Nanobody variants against a PerC family transcriptional regulator from Kluyvera

Target sequence: MSAEINALIVLAQLNETKGFYRRALRLWREISTHFDADKAQCRLASEKIDNCSLHLRIKSPHDAPAGNDKKQHVERDKLKIQQLLKQGYSIKEVQHMTGRSSAFIYKYNPRSKPIH

Starting nanobody, numbered sequentially along the chain: EVQLQASGGGLVQAGGSLRLSCAASGSFSRINFMAWYRQSPGKERELVAKSLDGYTSYADSVKGRFTISNDAAKNTVDLQMNSLKPEDTAVYYCNAFVKDSNGRLSDDDDVWGQGTQVTVSS

This is the structural model for those sequences.
């Protein structure tokens, strides 16, 4: 029960440390929905799910078909930035994660427009 | 500012089915979800089911009979309850985690819906 959850947490953290974010993400999702997980464990897993998901998306920020073009990269980066800001990351964090300037990021910040 | 609204309760005979729904509304940046709890008269509130991103878990007493599902497009979480028994009689509550506009969990990150009464007669 709680020993099982603690083992899953250790394993998920180990996979994060090794950069195995897809494996870590699966483990954190299992932890967050584990019937015996307490509120603190669910909160931790929720934050780690966001972090692992972000690492997976950053590895493929420009995962476009062969023949990439500049318009396609802008639209993908716009969607990525909007998604990250919607998830609650700061502009500085998004700048690090996307490699885009703060001016570019601010242009697509949902806080500069009415919240949907 | 976030409101959860549970609905779908009612009176049903043993062996029957009900589908509960929990809808989120209000001002929030993100809801990280989800659980259904229930509280029977004279008992403490107990966890029934959890769901996130297709992962689920259930209390032993409801496994095989209850199914939790969510619709991210509608921001709803449903609980399909089949083969209902009198011991399933309770007020059912939905619960979610909510994140602020900066994506951080606050001390007030638990959100609870109003309960919906389920009564199963023999």
């Amino acid at each position: 029960m709680s020993a099982e959850i603690n083992a899953l947490i250790v394993l998920a953290q180990l996979n994060e440390t090794k950069g195995f974010y897809r494996r870590a993400l699966r483990l954190w999702r299992e932890i967050s929905t584990h019937f015996d997980a307490d509120k603190a464990q669910c909160r931790l897993a929720s934050e780690k799910i966001d972090n692992c998901s972000l690492h997976l998306r950053i590895k493929s920020p420009h995962d476009a078909p062969a023949g990439n073009d500049k318009k396609q990269h802008v639209e993908r980066d716009k969607l990525k930035i909007q998604q990250l800001l919607k998830q609650g990351y700061s502009i500085k964090e998004v700048q690090h994660m996307t490699g885009r300037s703060s001016a570019f990021i601010y242009k697509y910040n949902p806080r500069s427009k009415p919240i949907h | 500012e976030v409101q959860l609204q549970a609905s779908g309760g009612g009176l049903v005979q043993a062996g029957g089915s009900l589908r509960l729904s929990c809808a989120a509304s209000g001002s929030f940046s993100r809801i990280n979800f989800m659980a259904w709890y229930r509280q029977s008269p004279g008992k403490e509130r107990e966890l029934v089911a959890k769901s996130l991103d297709g992962y689920t878990s259930y209390a032993d007493s409801v496994k095989g009979r209850f199914t939790i599902s969510n619709d991210a497009a509608k921001n709803t979480v449903d609980l399909q309850m089949n083969s209902l028994k009198p011991e399933d009689t309770a007020v059912y509550y939905c619960n979610a985690f909510v994140k602020d506009s900066n994506g951080r969990l606050s001390d007030d990150d638990d959100v609870w819906g109003q309960g919906t009464q389920v009564t199963v007669s023999s």

All structures and binding outcomes here were computed from modelled complexes, and none was measured.

1. With the starting nanobody as the template (the best design so far), K50F+Y55S in CDR2 lowered the predicted affinity. It removed a positive charge and moved aromatic bulk along the loop. Neither sequence could be placed reliably on the target, so contacts offered no explanation.

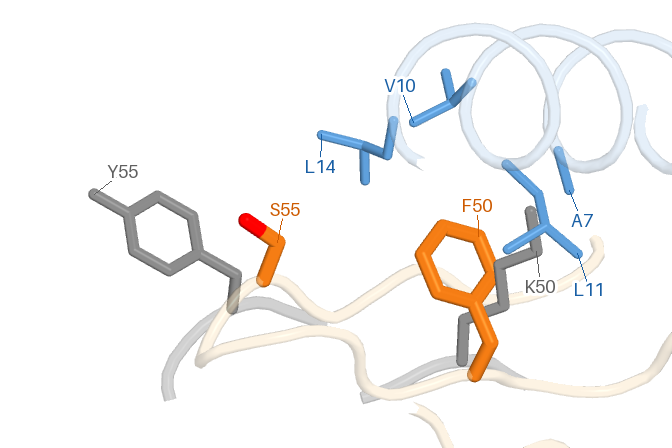
K50F+Y55S near target A7, V10, L11 and L14, with old side chains in gray, new ones in orange and target residues in blue. Dashes in these pictures mark polar contacts in a single prediction; the text goes by what most predictions agree on, which may be fewer bonds.

2. Upon S106Y in CDR3, the complex was predicted to form about as readily. The binding mode remained uncertain with either the small serine or the large tyrosine, and the template was kept.

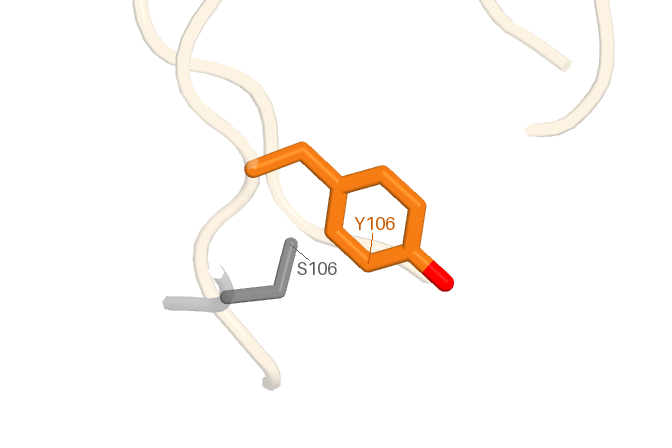
S106Y, with no target residue close enough to be drawn.

3. The sequence containing L52G+L105I was predicted to bind more loosely. It removed a CDR2 side chain and shifted the branch point of one in CDR3. With no trustworthy placement before or after, the cause was unclear.

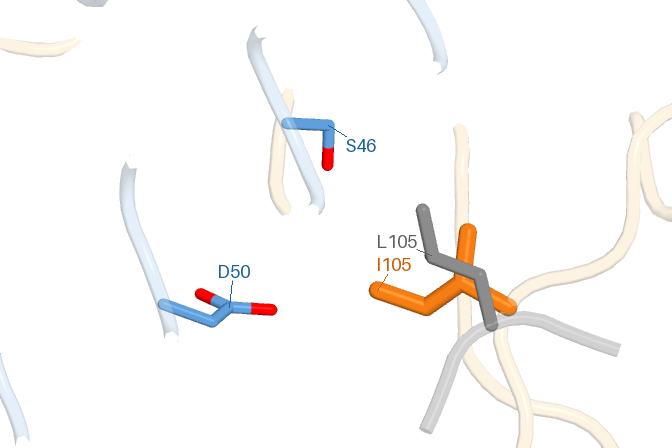
L105I with target S46 and D50.

4. Engineered into CDR3, F97L tightened predicted binding and became the template. The nanobody now had a credible position on the target, with its L97 resting against C42 and R43 of a target helix. The smaller, more flexible leucine may have fitted between the cysteine and the arginine's aliphatic stem better than a rigid ring could.

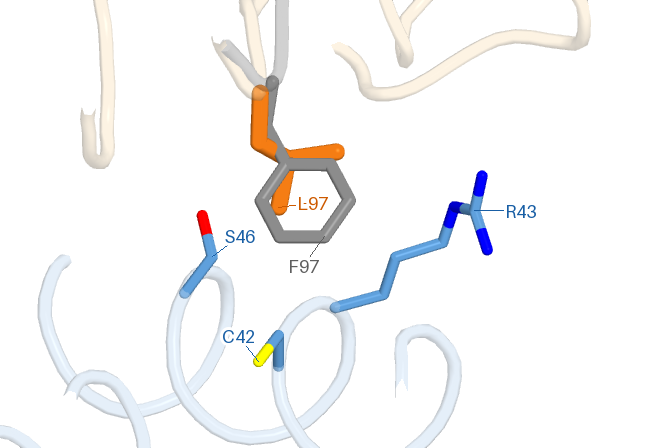
F97L with target C42, R43 and S46.

5. L52R+D109T seemed to hurt predicted binding. Binder L52 had only grazed the target, and arginine there made a hydrogen bond to target S46. In CDR3, however, D109 had formed a salt bridge with target R43, whereas threonine held no lasting contact. Binder K99 also lost its bridge to target D50, and binder K50 its bond to the target S32 backbone. The lost charge pairs probably outweighed the gain.

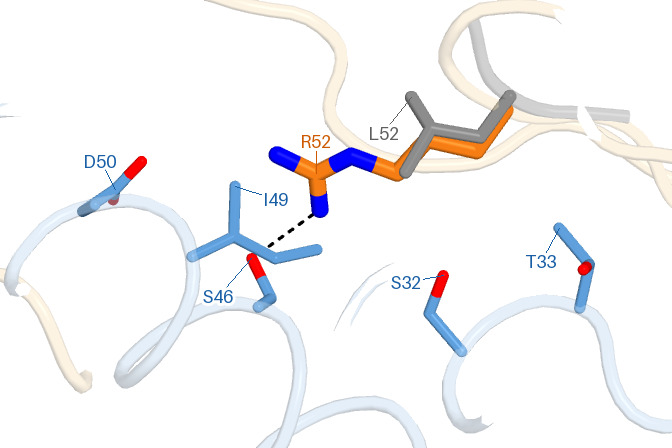
L52R with target S32, T33, S46, I49 and D50.

6. Relative to the template, L52N+Y55S lowered the predicted affinity. Binder N52 hydrogen-bonded to target S32, but where Y55 had covered target R29, E30 and T33, serine reached only T33. Binder K50 lost its bond to the target S32 backbone, and binder S57 its packing against target F35. CDR2 seemed to sit less snugly, though neither mutation could be blamed alone.

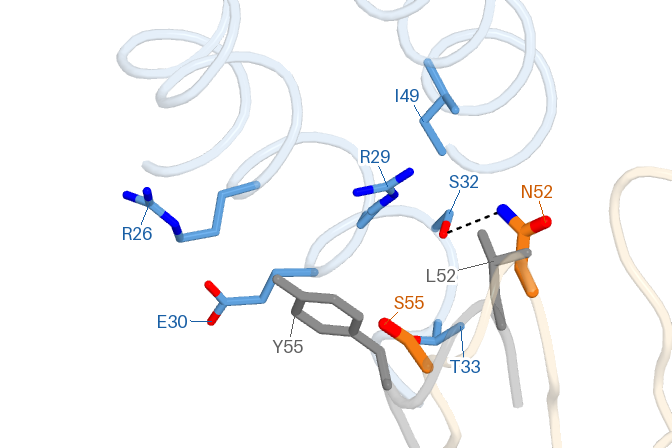
L52N+Y55S with target R29, E30, S32 and T33.

7. Upon N32A+L105W, the complex was predicted to form more readily, and this variant became the template. In CDR1, N32 had hydrogen-bonded to target S46, while alanine bonded through its backbone to target S32. In CDR3, L105 had leaned on target R43 and E47. Tryptophan covered R43 and S46 and hydrogen-bonded to E47, plausibly because an indole offers both a broad face and an NH donor. Binder L97 also reached target K39, although binder N95 lost its bond to that lysine.

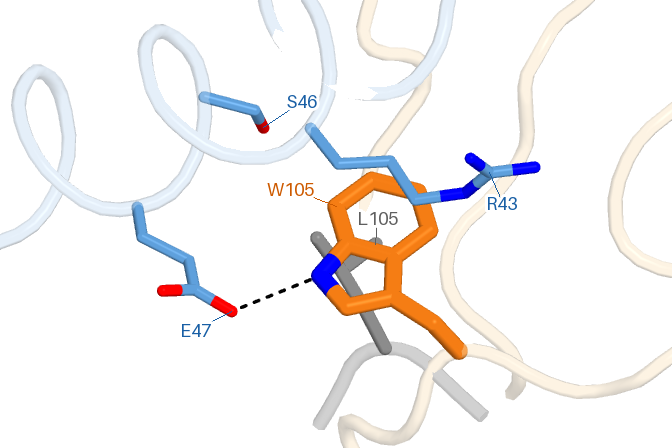
L105W with target R43, S46 and E47.

8. The sequence containing W105Q+D110W was predicted to bind more loosely. Glutamine only brushed target R43, S46 and E47, which the tryptophan had engaged firmly. Binder W110 lay against target K39 and C42 but could not keep the aspartate's salt bridge to K39. Giving up both the ring at 105 and the charge at 110 likely cost more than the new packing returned.

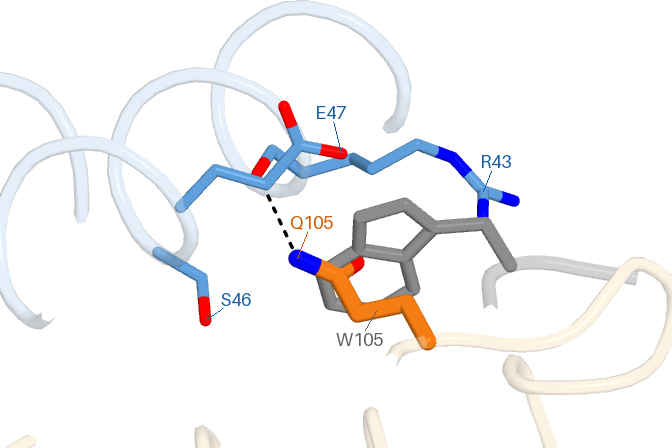
W105Q with target R43, S46 and E47.

9. Introduced into CDR2, S51D+Y55D roughly preserved predicted binding and was not carried forward. Binder position 51 went from a faint touch on target T33 to no stable contact. D55 replaced the tyrosine's broad packing with a salt bridge to target R29 and a hydrogen bond to target S32. The nanobody shifted, and its K50 switched from the target's S32 backbone to that of F35 and A37. It looked like an even trade.

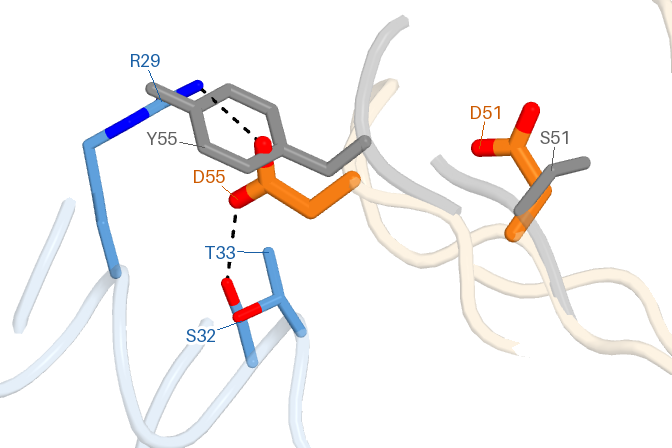
S51D+Y55D with target R29, S32 and T33.

10. R30I+D109E seemed to hurt predicted binding badly. In CDR1, R30 had formed a salt bridge with target D50, and isoleucine made no persistent contact. Binder E109 kept the bridge to target R43, so suspicion fell mainly on the missing positive charge, though that mutation was not tested alone. Binder L97 and D110 also lost some packing.

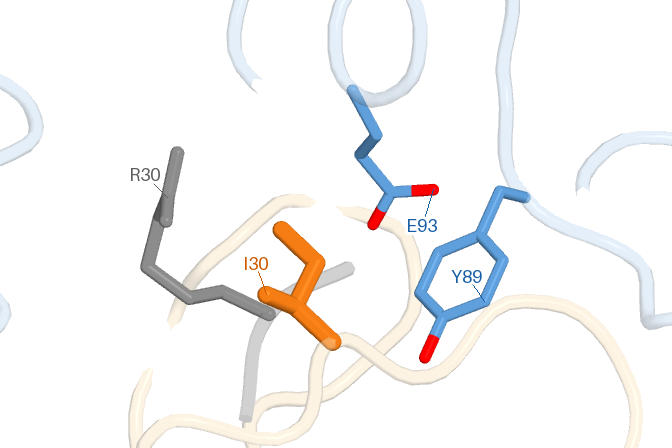
R30I with target Y89 and E93.

11. Compared with the template, R30E+A59D lowered the predicted affinity sharply, and the nanobody no longer had a dependable placement. Binder R30 had paired with target D50, and A59 in CDR2 had rested on target F35. In that arrangement, one new acid would have faced another acid and the other a hydrophobic ring. Either mismatch could have been responsible.

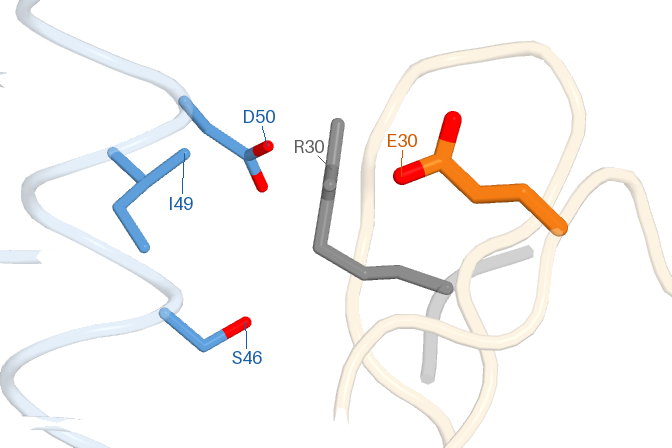
R30E, laid onto the template's pose, with target S46, I49 and D50.

12. Upon A32N+L52G, the complex was predicted to form less readily. The restored binder N32 regained its hydrogen bond to target S46 in place of the alanine's backbone bond to target S32. G52 retained only a slight touch on target T33, and nearby binder D53 and Y55 lost packing against target R29 and E30, respectively. Binder F33 gained contacts, so the balance gave no simple explanation.

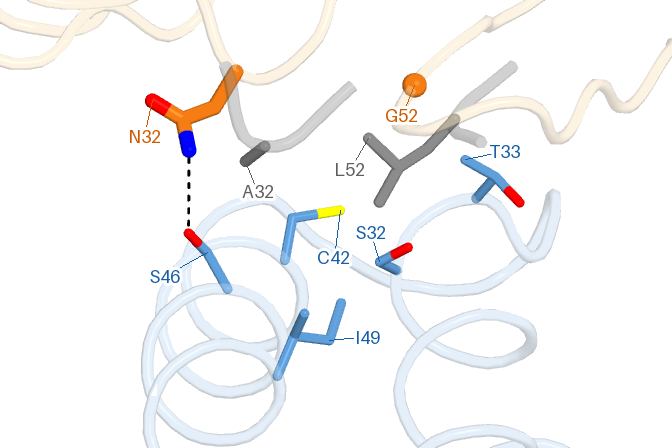
A32N+L52G with target S32, T33, C42, S46 and I49.

13. The sequence containing R30K was predicted to bind about as tightly, so the template kept its arginine. Lysine preserved the salt bridge to target D50 and added hydrogen bonding to target S46, while a little packing was lost elsewhere. This single mutation suggested that a long, positive side chain mattered more than arginine specifically.

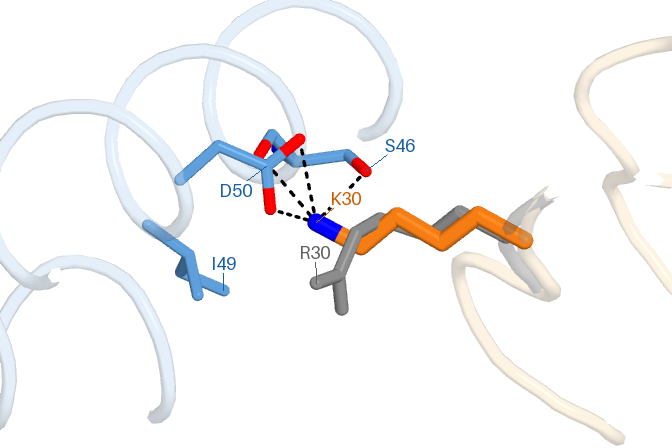
R30K with target S46, I49 and D50.

14. Engineered into the template, A59I+N95R left predicted binding about level and was not retained. Isoleucine sat against target F35 as alanine had, suggesting room for a larger hydrophobic group. In CDR3, N95 had scarcely met target K39, and arginine brought a like charge close to it. Any repulsion was either small or offset by the other mutation.

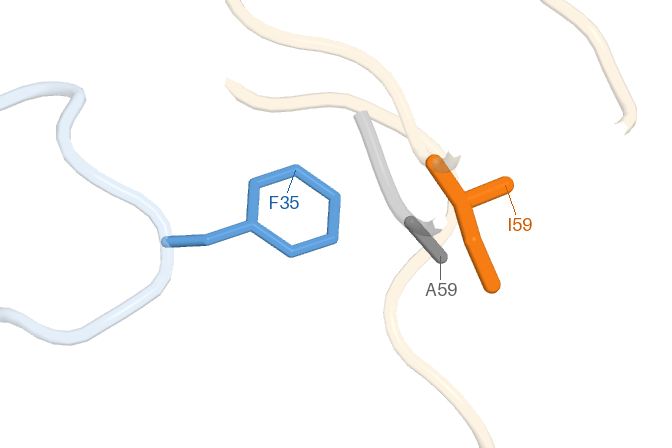
A59I with target F35.

15. S101R seemed to do nothing for predicted binding and was left out. Neither side chain at this CDR3 position engaged the target consistently, so the added charge apparently had no partner.

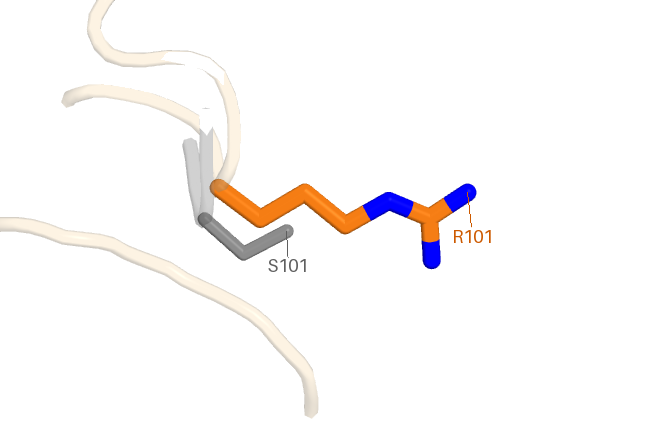
S101R, with no target residue near enough to show.

16. Against the template, R30N+W105Y lowered the predicted affinity. Binder N30 came only into marginal contact with target D50, without the salt bridge. Y105 still covered target R43 and S46, but its hydrogen bond went to S46 instead of E47, and binder L97 lost contact with target C42. The result again fitted a need for positive charge at binder position 30, though the ring swap may have contributed.

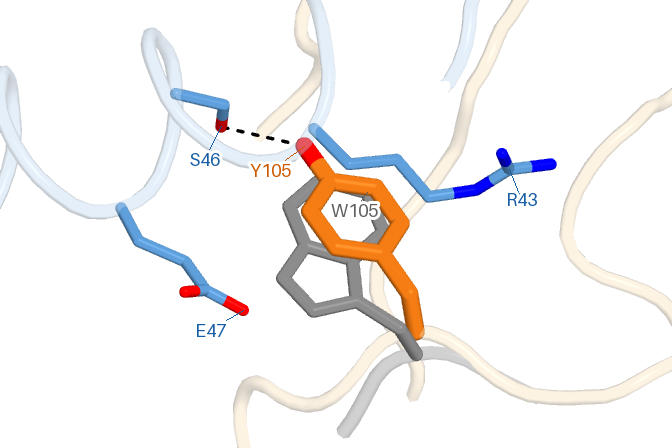
W105Y with target R43, S46 and E47.

17. Upon L52G+Y55P, the complex was predicted to form more readily, and this variant became the template. Binder G52 hardly met the target. P55 gave up the tyrosine's packing on target R29, E30 and T33 for a backbone hydrogen bond to T33. Binder K50 moved its backbone partner from target S32 to A37, and binder N95 regained its bond to target K39. L52G had appeared in two poorer variants, so glycine and proline may have reshaped CDR2 together, but proline was never tried alone.

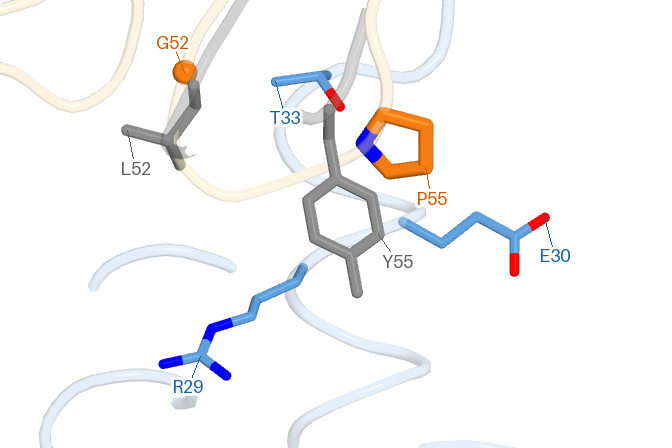
L52G+Y55P with target R29, E30 and T33.

18. The sequence containing S101R, now on the updated template, was predicted to bind with essentially unchanged tightness. The position again had no lasting target contact with either residue, and serine stayed.

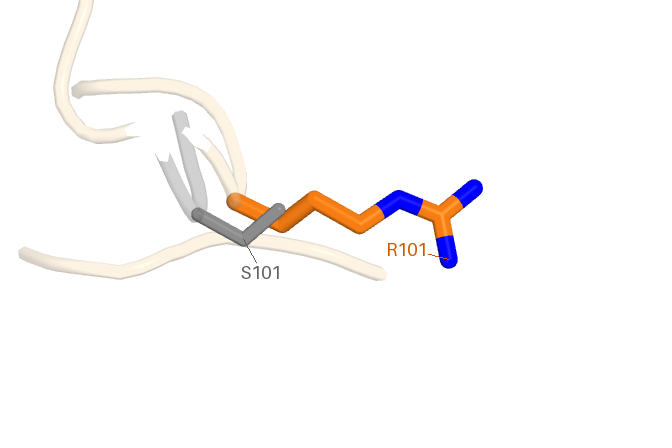
S101R on the updated template, with no target residue within drawing range.

The best design overall was variant 17, carrying N32A+L52G+Y55P+F97L+L105W. Its predicted binding was far better than that of the start, with moderate confidence in the modelled interface.

Final sequence: EVQLQASGGGLVQAGGSLRLSCAASGSFSRIAFMAWYRQSPGKERELVAKSGDGPTSYADSVKGRFTISNDAAKNTVDLQMNSLKPEDTAVYYCNALVKDSNGRWSDDDDVWGQGTQVTVSS

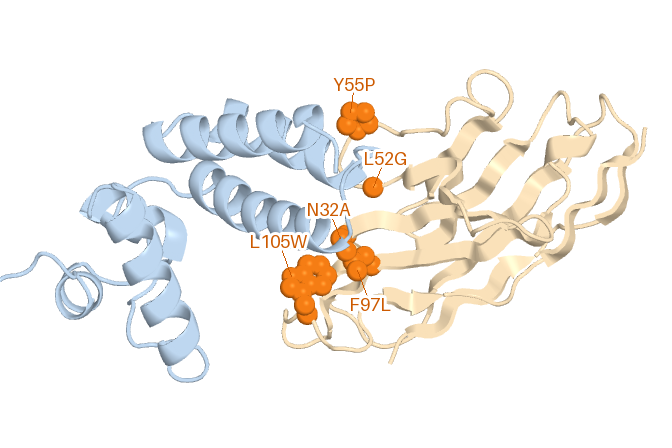
The final complex, with the target in pale blue, the binder in pale orange and side chains that differ from the start as orange spheres.

The predictions favored a binder that matched the charges along the target helix from K39 to D50. Acidic binder D110 and D109 paired with target K39 and R43, while basic binder R30 paired with target D50 and K99 with both E47 and D50. Lysine served as well as arginine at binder position 30, and glutamate kept the bridge at 109. Among these charges, the models favored hydrophobic packing: binder F33 on target K39 and C42, leucine at 97 (the only gain traced to a single mutation), and tryptophan at 105 across target R43 and S46 with a hydrogen bond to E47.

At the neighboring stretch from target T33 to A37, the predictions favored backbone hydrogen bonds from binder K50, P55 and S57, with glycine at 52 accompanying the proline. Target F35 was met by binder S57, framework L47 and a nonpolar residue at 59, either alanine or isoleucine.

The changes to avoid, all inferred from paired mutations, were removing or reversing the positive charge at binder position 30, dropping the acids at 109 or 110, shrinking W105, and placing an acid against target F35. Extra charge at binder position 101 brought no predicted benefit.